# Side-chain swaps in an antibody Fv against a TIGR02265 family protein

The target is a TIGR02265 family protein from Archangiaceae: MTGDEKHMKDLTALPHSPPHGSEEELRGLLSALPEKAAVRGMLLNAVLEVVRQRGGEAAVQQCLATLGEKQFLDFFSYSSGKYLEVLYAAARLGGGDKEDFETALRHLGQQAAENFLVSAAGRTLLVLVQGDPHRLLNRLPWAILVGVSGVEVDVRTTGPWSGVLTVKGDFSPRPFVEGGFLATFEAAKVNGAKVRSWQVEPGVNAYELSWA

The starting Fv, numbered sequentially along each chain: VH: EVQLQESGPSLVKPSQTLSLTCSVTGDSITSGYWSWIRKFPGNKLEYMGYITKYDETGYHPSLKSRISITRDTSKNQYYLQLNSVTTEDTATYYCASLEKAVWGAGTTVTVSS VL: DIVLTQSPATLSVTPGDSVSLSCRASQSINYDLHWYQQKSHESPRLLIKYVIVLHSGIPSRFSGSGSGTDFTLSINSVETEDFGMYFCQQNYENLPTFGGGTKLEIK

Predicted structure:
Amino acid sequence: MTGDEKHMKDLTALPHSPPHGSEEELRGLLSALPEKAAVRGMLLNAVLEVVRQRGGEAAVQQCLATLGEKQFLDFFSYSSGKYLEVLYAAARLGGGDKEDFETALRHLGQQAAENFLVSAAGRTLLVLVQGDPHRLLNRLPWAILVGVSGVEVDVRTTGPWSGVLTVKGDFSPRPFVEGGFLATFEAAKVNGAKVRSWQVEPGVNAYELSWA
Amino acid sequence: EVQLQESGPSLVKPSQTLSLTCSVTGDSITSGYWSWIRKFPGNKLEYMGYITKYDETGYHPSLKSRISITRDTSKNQYYLQLNSVTTEDTATYYCASLEKAVWGAGTTVTVSS
Amino acid sequence: DIVLTQSPATLSVTPGDSVSLSCRASQSINYDLHWYQQKSHESPRLLIKYVIVLHSGIPSRFSGSGSGTDFTLSINSVETEDFGMYFCQQNYENLPTFGGGTKLEIK
């Protein structure tokens, strides 16, 4: 069984799934991105502000240097690969080395959304919504599409207290997006807001928002 | 408050180089990016190009062979050079920051023999 | 290269009228559409960013709508100070472009 022994040894030597938040995991995600997936500099800058809050200007400059950038300009588009790298860098700076990575991503999404919501654009969103969760749900495509390109966003009501937002071409980490949506609903004063998500198929994610 | 002011000649002969200066007050030109935009007779606006705080530039494709945007951080100024002008370059020239929503007052340049 | 087409070229109105100005993009630009006003002998003035975000100091009678390729600037009850040129501007690609403008003039 020489061939079987080598085959069995090869099977037992196969790499296991990479740990969440590892460089191996990130490289795998980067290799799967479509070439045209892009984000706006303003989304990257919202995340970099969390990096600054957690690790100071030195952490921001190291992150930019690793990406081969001196700055992100709000109106410019950048590859979603740079976005994933910034998200991973920011999440790794989260509340300690032992924090669950998905929890770190969710907190990061919350903080990035809070930074957006104090801007003129975010305040306009909240004014137009007037505390109505259905209006907010129907405005989320605008909020997404000012910061992300190469995706399609659909929204539908699924009940008096729930709706689903479906994003095609979505390679964002779902916990980050969940945190952002939850923070946005909370800022709009929606009681009992909850967000859950699942992958519908490769590159298509669904986000269910529900409230009391 | 950020203010921008253009300066330079109002008359330039064909085939010469148009050179304009934008003086910026109330902010440092090491913040964000800075643009030149022109308005032709007939009210058509054309975005000419930009310069960033790291001297990275981007130019309108039709101008790429003859435009140069530079800056001097010690003077808090940035500059437009447009080579080999023709009468079709007659326009009002603005320096601007679209990001900060500020424009200079504009300077009208006539290209005429 | 993204072309923005504005219509009408000229719109003659009486103060108090409500008006709508159209901007059409040659391809989808999502919500990356901005509106400017330019009065005679003045520099352009930002009115609206990202279709709907009113710039600081701009009266609430201005509003925007649209997505993708079709966009509208609305002025509810035009005032005498509103006469002038109106331009749309896209920022979807890194090099912006402007529409050809709509002249709003007194009838």

None of these binders has been made or tested, so every structure and binding effect here is a prediction.

Trial 1. The predicted outcome of L:D32E is a loss of binding. This CDR-L1 aspartate forms a salt bridge with the target's R40 (H: and L: mark the binder's heavy and light chains, and target residues have no prefix). Glutamate makes the same bridge with a longer side chain. Its extra flexibility may be a cost with no return, though the contacts don't settle that. The starting design remains the parent sequence.

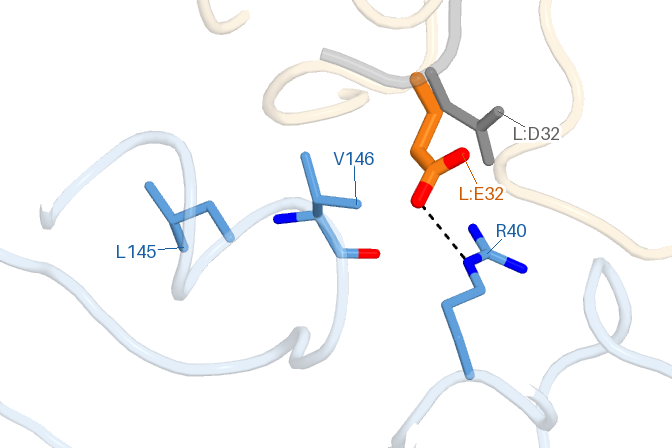
L:D32E near R40, L145 and V146, with the old side chain in gray, the new one in orange and target residues in blue. The close-ups each come from a single predicted structure, whose polar contacts are dashed; a bond that most other predictions lack is treated as absent in the text.

Trial 2. Next is H:L98G, and predicted affinity improves. This CDR-H3 position only grazes F75, as leucine or as glycine. The differences lie elsewhere: L:Y50 now rests against F75, while H:Y33 lets go of it. Removing the side chain may let the binder settle differently around that ring. The swap joins the parent sequence.

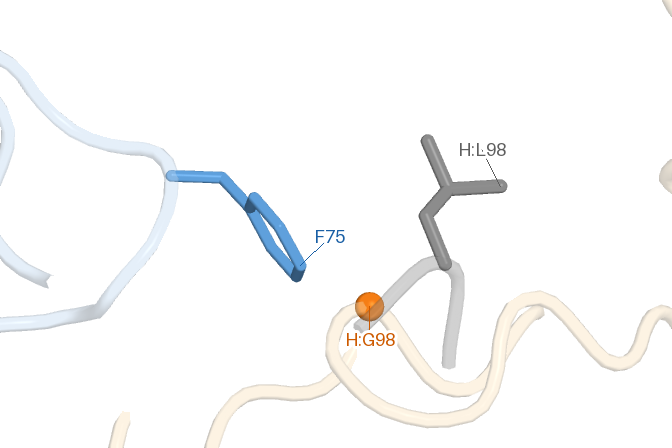
H:L98G beside the target's F75.

Trial 3. Built from the new parent sequence, the L:N91F variant is predicted to be the weaker binder. In CDR-L3, the asparagine hydrogen-bonds to the backbone of F75, while its own backbone bonds to R40. Phenylalanine keeps the R40 bond and leans on R40 and F75, but cannot make the bond to F75. L:K49 also loses F75, and L:I52 loses L128. The added packing seems a poor trade, and the swap is dropped.

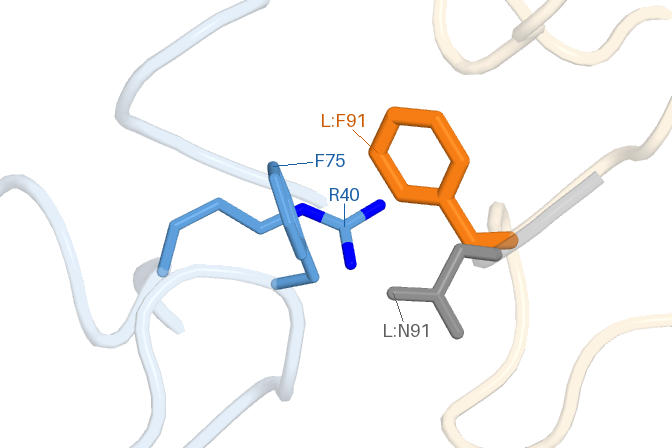
L:N91F with the target's R40 and F75.

Trial 4. The modeled complex suggests that H:K100L tightens binding. Neither lysine nor leucine at this CDR-H3 position holds a lasting contact with the target. Elsewhere, L:Y50 gains contact with R40, and L:N91 loses its backbone bond to it. The effect is presumably indirect, since these contacts offer no clear explanation. The leucine is carried forward.

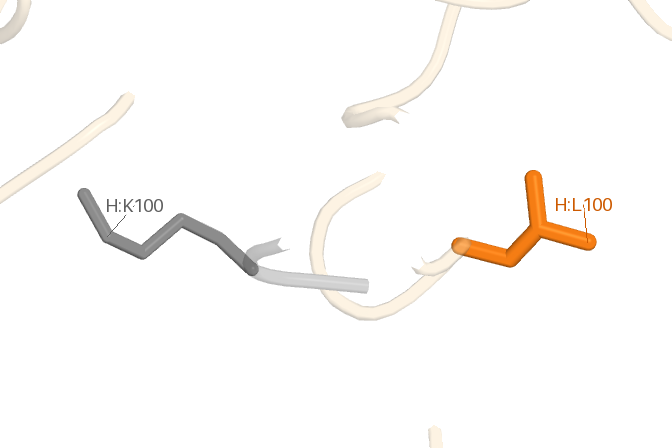
H:K100L, with the old binder laid onto the new pose and no target residue close enough to draw.

Trial 5. For H:W34L, the predicted outcome is essentially no change. This CDR-H1 position stays out of the interface with either side chain. The L:N91 backbone bond to R40 returns and L:Y50 leaves R40, so that exchange appears to matter little by itself. The parent sequence keeps its tryptophan.

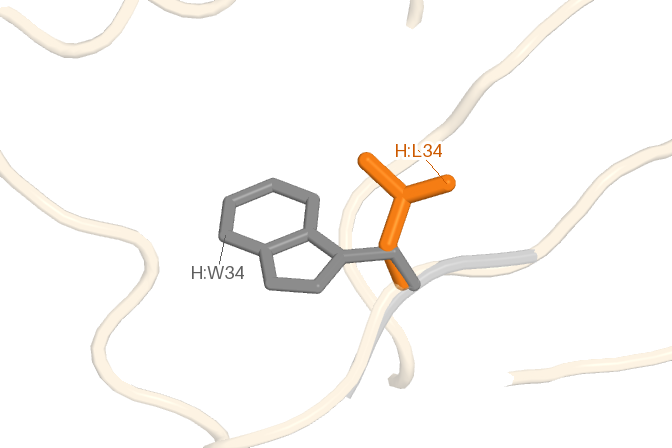
H:W34L, with no target residue near enough to show.

Trial 6. L:D32Q and L:P96F go in together, and predicted affinity rises. Glutamine gives up the salt bridge, lies against R40 and hydrogen-bonds to the backbone of L145 and V146. Unlike a carboxylate, its amide can donate to backbone carbonyls. In CDR-L3, the proline had no stable target contact, whereas phenylalanine meets F75 and F76, a natural match of aromatic rings.

Around them, L:Q89 gains F75 and L:N91 regains its R40 bond, while L:Y50 loses R40 and L:I52 loses T124. Either swap, or both, could account for the gain, and both enter the parent sequence.

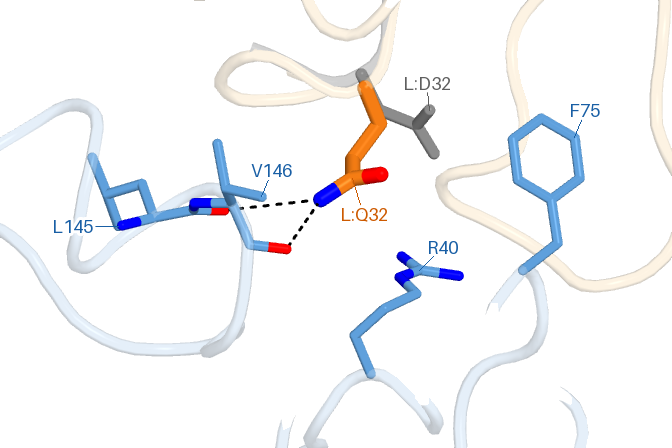
L:D32Q among the target's R40, F75, L145 and V146.

Trial 7. The variant with H:K53L and L:N91W is predicted to bind far more weakly than the parent sequence. In CDR-H2, leucine sits against Q71, which the lysine only brushed. Tryptophan keeps the backbone bond to R40 and touches F75, but loses the hydrogen bond to the F75 backbone. L:Q89 loses F75 and L:I52 loses L128. The resemblance to trial 3 casts suspicion on L:N91W, although the two swaps can't be separated. Neither is kept.

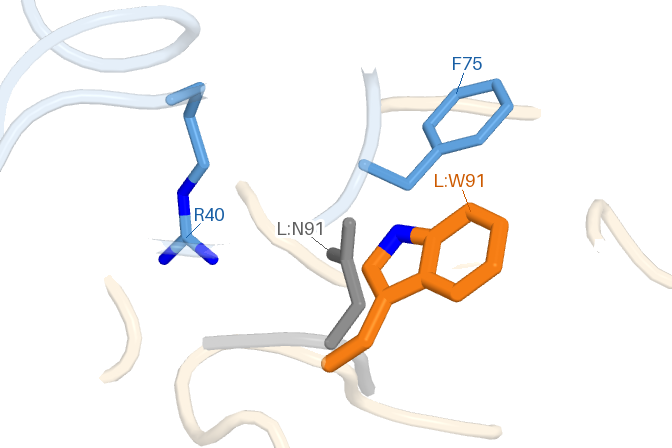
L:N91W next to the target's R40 and F75.

Trial 8. Modeling suggests that L:N91F, tried again on the current parent sequence, loosens binding. The asparagine already lies against F75, so the ring adds no new partner and again forfeits the bond to the F75 backbone. L:I52 comes off L128, L:Q89 off F75 and L:Y92 off S149. A similar result in two backgrounds suggests that this spot needs a compact polar side chain, and L:N91 stays.

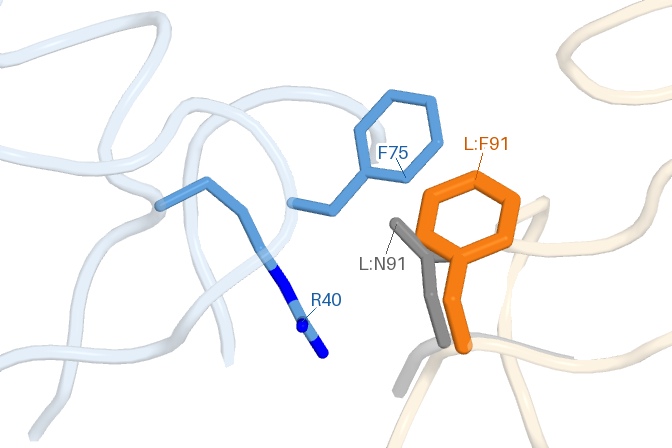
L:N91F shown with the target's R40 and F75.

Trial 9. The outcome of L:I52F is no real change in predicted binding. This CDR-L2 isoleucine rests on L128 and W142, both in target helices. Phenylalanine keeps them and also reaches T124. The patch seems to have room for a larger hydrophobe without rewarding it, so the parent sequence stands.

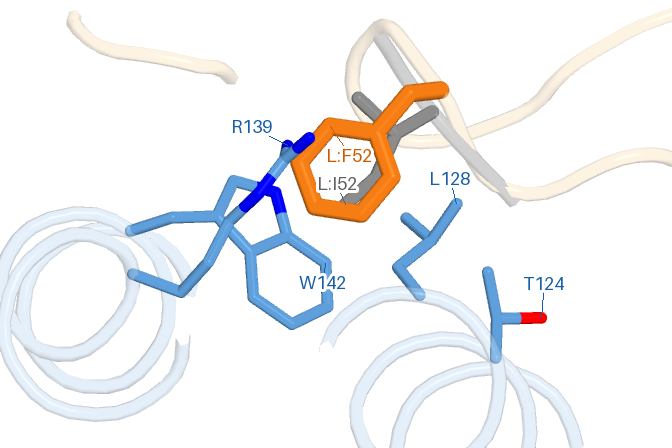
L:I52F near the target's T124, L128, R139 and W142.

Trial 10. With H:Y33M and L:Y50I, predicted affinity worsens. In CDR-H1, methionine keeps the tyrosine's contacts with L73 and F76 and adds F75. In CDR-L2, isoleucine holds on to W142 and V146, including a backbone hydrogen bond to W142, but no longer reaches M42 or F75. L:H34 and L:Q89 also lose F75, and L:Q32 loses its bond to L145. These wider losses may matter, but neither swap can be singled out. Both are discarded.

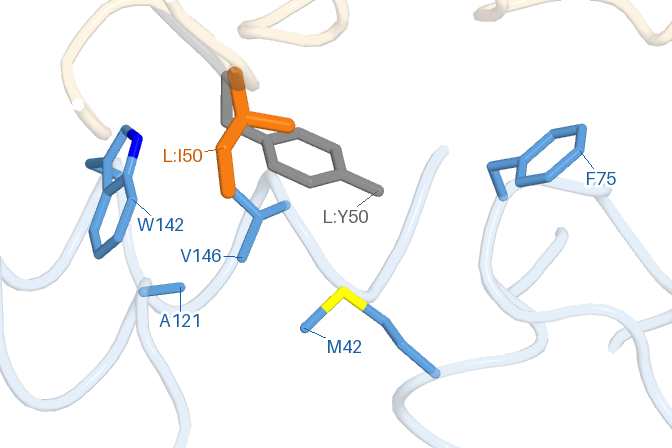
L:Y50I with the target's M42, F75, A121, W142 and V146.

Trial 11. The variant carrying L:Y31D and L:F96V is a much weaker binder in the prediction. The CDR-L1 tyrosine covered W142 and L145. Aspartate leaves them for a salt bridge to R40 and a hydrogen bond and packing with S149. Valine at L:96 falls short of F75 and F76. In addition, L:Q32 loses its V146 bond, L:H34 loses F75 and L:V53 loses A120. The new polar contacts apparently can't replace the aromatic packing, though each swap's share is unknown. The parent sequence is unchanged.

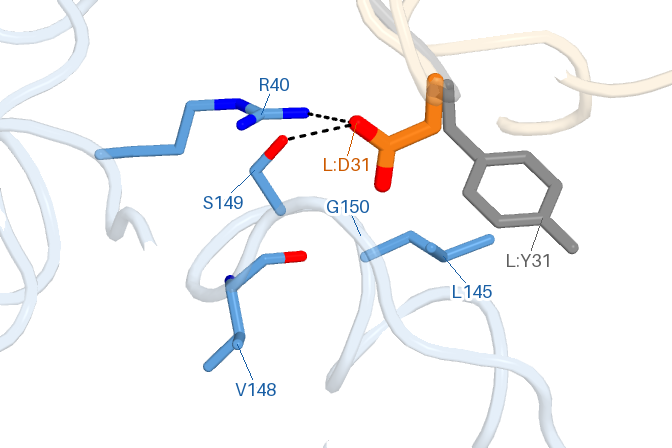
L:Y31D, with the old binder laid onto the new pose, near R40, L145, V148, S149 and G150.

Trial 12. The modeled complex suggests that L:Q32E weakens binding. Glutamate is nearly the same shape as glutamine, still lies against R40 and restores the salt bridge. However, the hydrogen bonds to the L145 and V146 backbone disappear, and L:H34 and L:Q89 lose F75. At equal length, a hydrogen-bond donor seems worth more here than a negative charge. Glutamine stays.

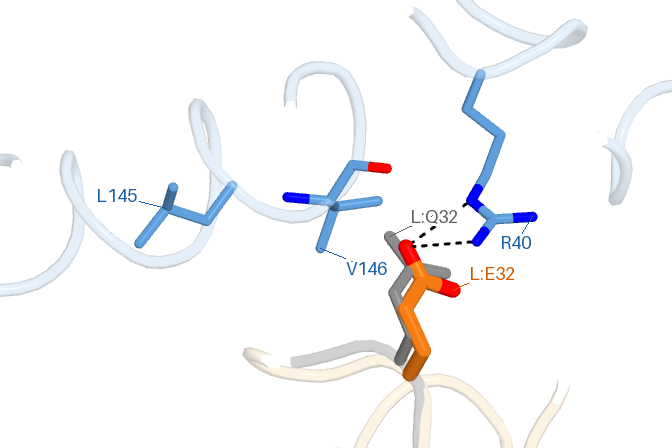
L:Q32E beside the target's R40, L145 and V146.

Trial 13. For L:Y50T, the computed outcome is about the same binding. Threonine gives up the tyrosine's packing with M42, F75 and W142, keeping V146 and the backbone bond to W142. H:L100 picks up F75, which may compensate. The ring thus appears dispensable, so its removal alone is unlikely to explain trial 10. The swap isn't adopted.

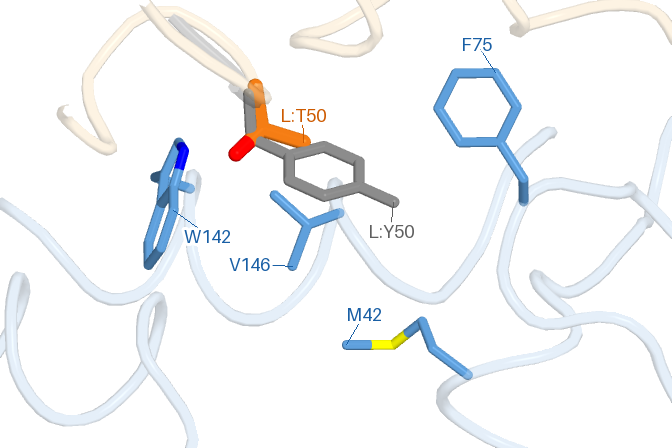
L:Y50T among the target's M42, F75, W142 and V146.

Trial 14. Next comes L:I52V, and predicted affinity is maintained. Valine is one carbon smaller than isoleucine, yet still touches L128 and W142. Together with trial 9, this suggests that the position accepts hydrophobes over a range of sizes. The parent sequence retains isoleucine.

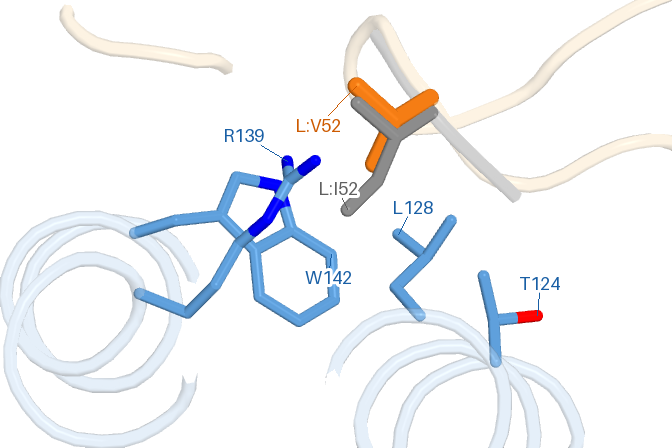
L:I52V near the target's T124, L128, R139 and W142.

Trial 15. The H:Y54S variant is predicted to be neither stronger nor weaker than the parent sequence. This CDR-H2 tyrosine lies against K70 and Q71 in a target loop. Serine replaces that packing with a hydrogen bond to Q71, and H:K53 closes in on Q71 too. These polar residues seem equally well served either way, and the tyrosine remains.

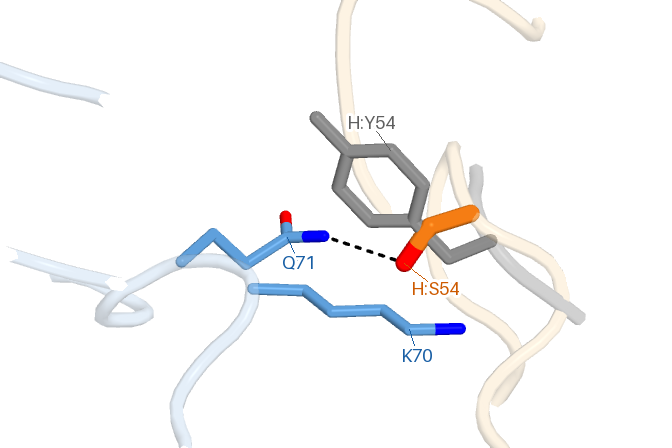
H:Y54S with the target's K70 and Q71.

Trial 16. Modeling suggests that L:Y50W together with L:N91K loosens binding. Tryptophan keeps all of the tyrosine's contacts and adds A121, while L:I52 gains T124. Lysine keeps the backbone bond to R40 and still touches F75, but loses the bond to the F75 backbone and puts a positive charge near R40. L:Q32 loses its L145 bond, L:Q89 loses F75 and L:N94 loses its packing with S77. The result fits the other swaps at L:91, though the tryptophan may contribute. Neither is kept.

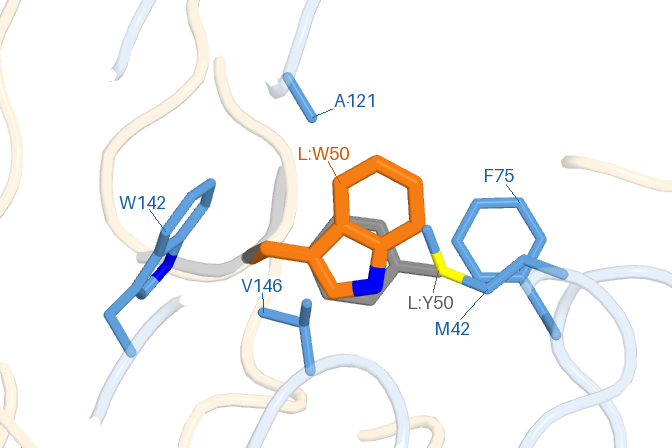
L:Y50W among the target's M42, F75, A121, W142 and V146.

The best design is the one from trial 6, carrying H:L98G, H:K100L, L:D32Q and L:P96F. It is predicted to bind far better than the start, with a confidently modeled interface.

Its sequence is: VH: EVQLQESGPSLVKPSQTLSLTCSVTGDSITSGYWSWIRKFPGNKLEYMGYITKYDETGYHPSLKSRISITRDTSKNQYYLQLNSVTTEDTATYYCASGELAVWGAGTTVTVSS VL: DIVLTQSPATLSVTPGDSVSLSCRASQSINYQLHWYQQKSHESPRLLIKYVIVLHSGIPSRFSGSGSGTDFTLSINSVETEDFGMYFCQQNYENLFTFGGGTKLEIK

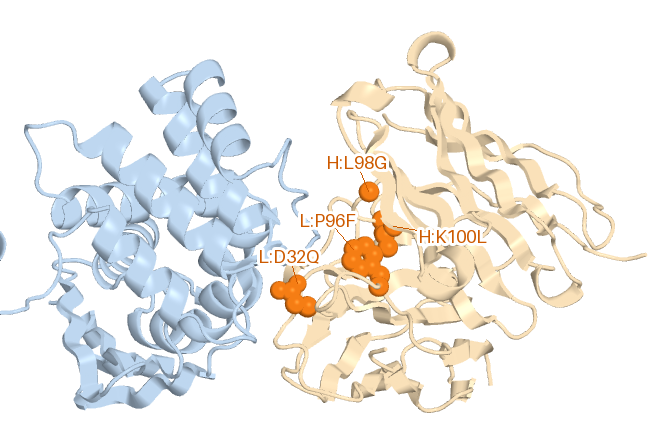
The whole final complex, with the target in pale blue, the binder in pale orange and the side chains that differ from the start as orange spheres.

For this target, the predictions favor a binder that covers two hydrophobic patches. The loop bearing L73, F75 and F76 is met by aromatics at H:33, H:50 and L:96, with L:H34 and L:Q89 also against F75. The helical surface around W142, L145 and V146 is met by L:Y31, L:Y50 and hydrophobes at L:52 and L:53. In CDR-H3, glycine at H:98 and leucine at H:100 are favored, apparently for indirect reasons.

Near R40, the predictions favor neutral amides that bond to the target's backbone: glutamine at L:32 for L145 and V146, and asparagine at L:91 for F75. They argue against glutamate at L:32 despite its salt bridge, against replacing L:N91 with a bulky side chain, and against removing the rings at L:31 and L:96 together. There is more freedom at L:50, which tolerates threonine, at L:52, which takes valine or phenylalanine, and at H:54, which accepts serine.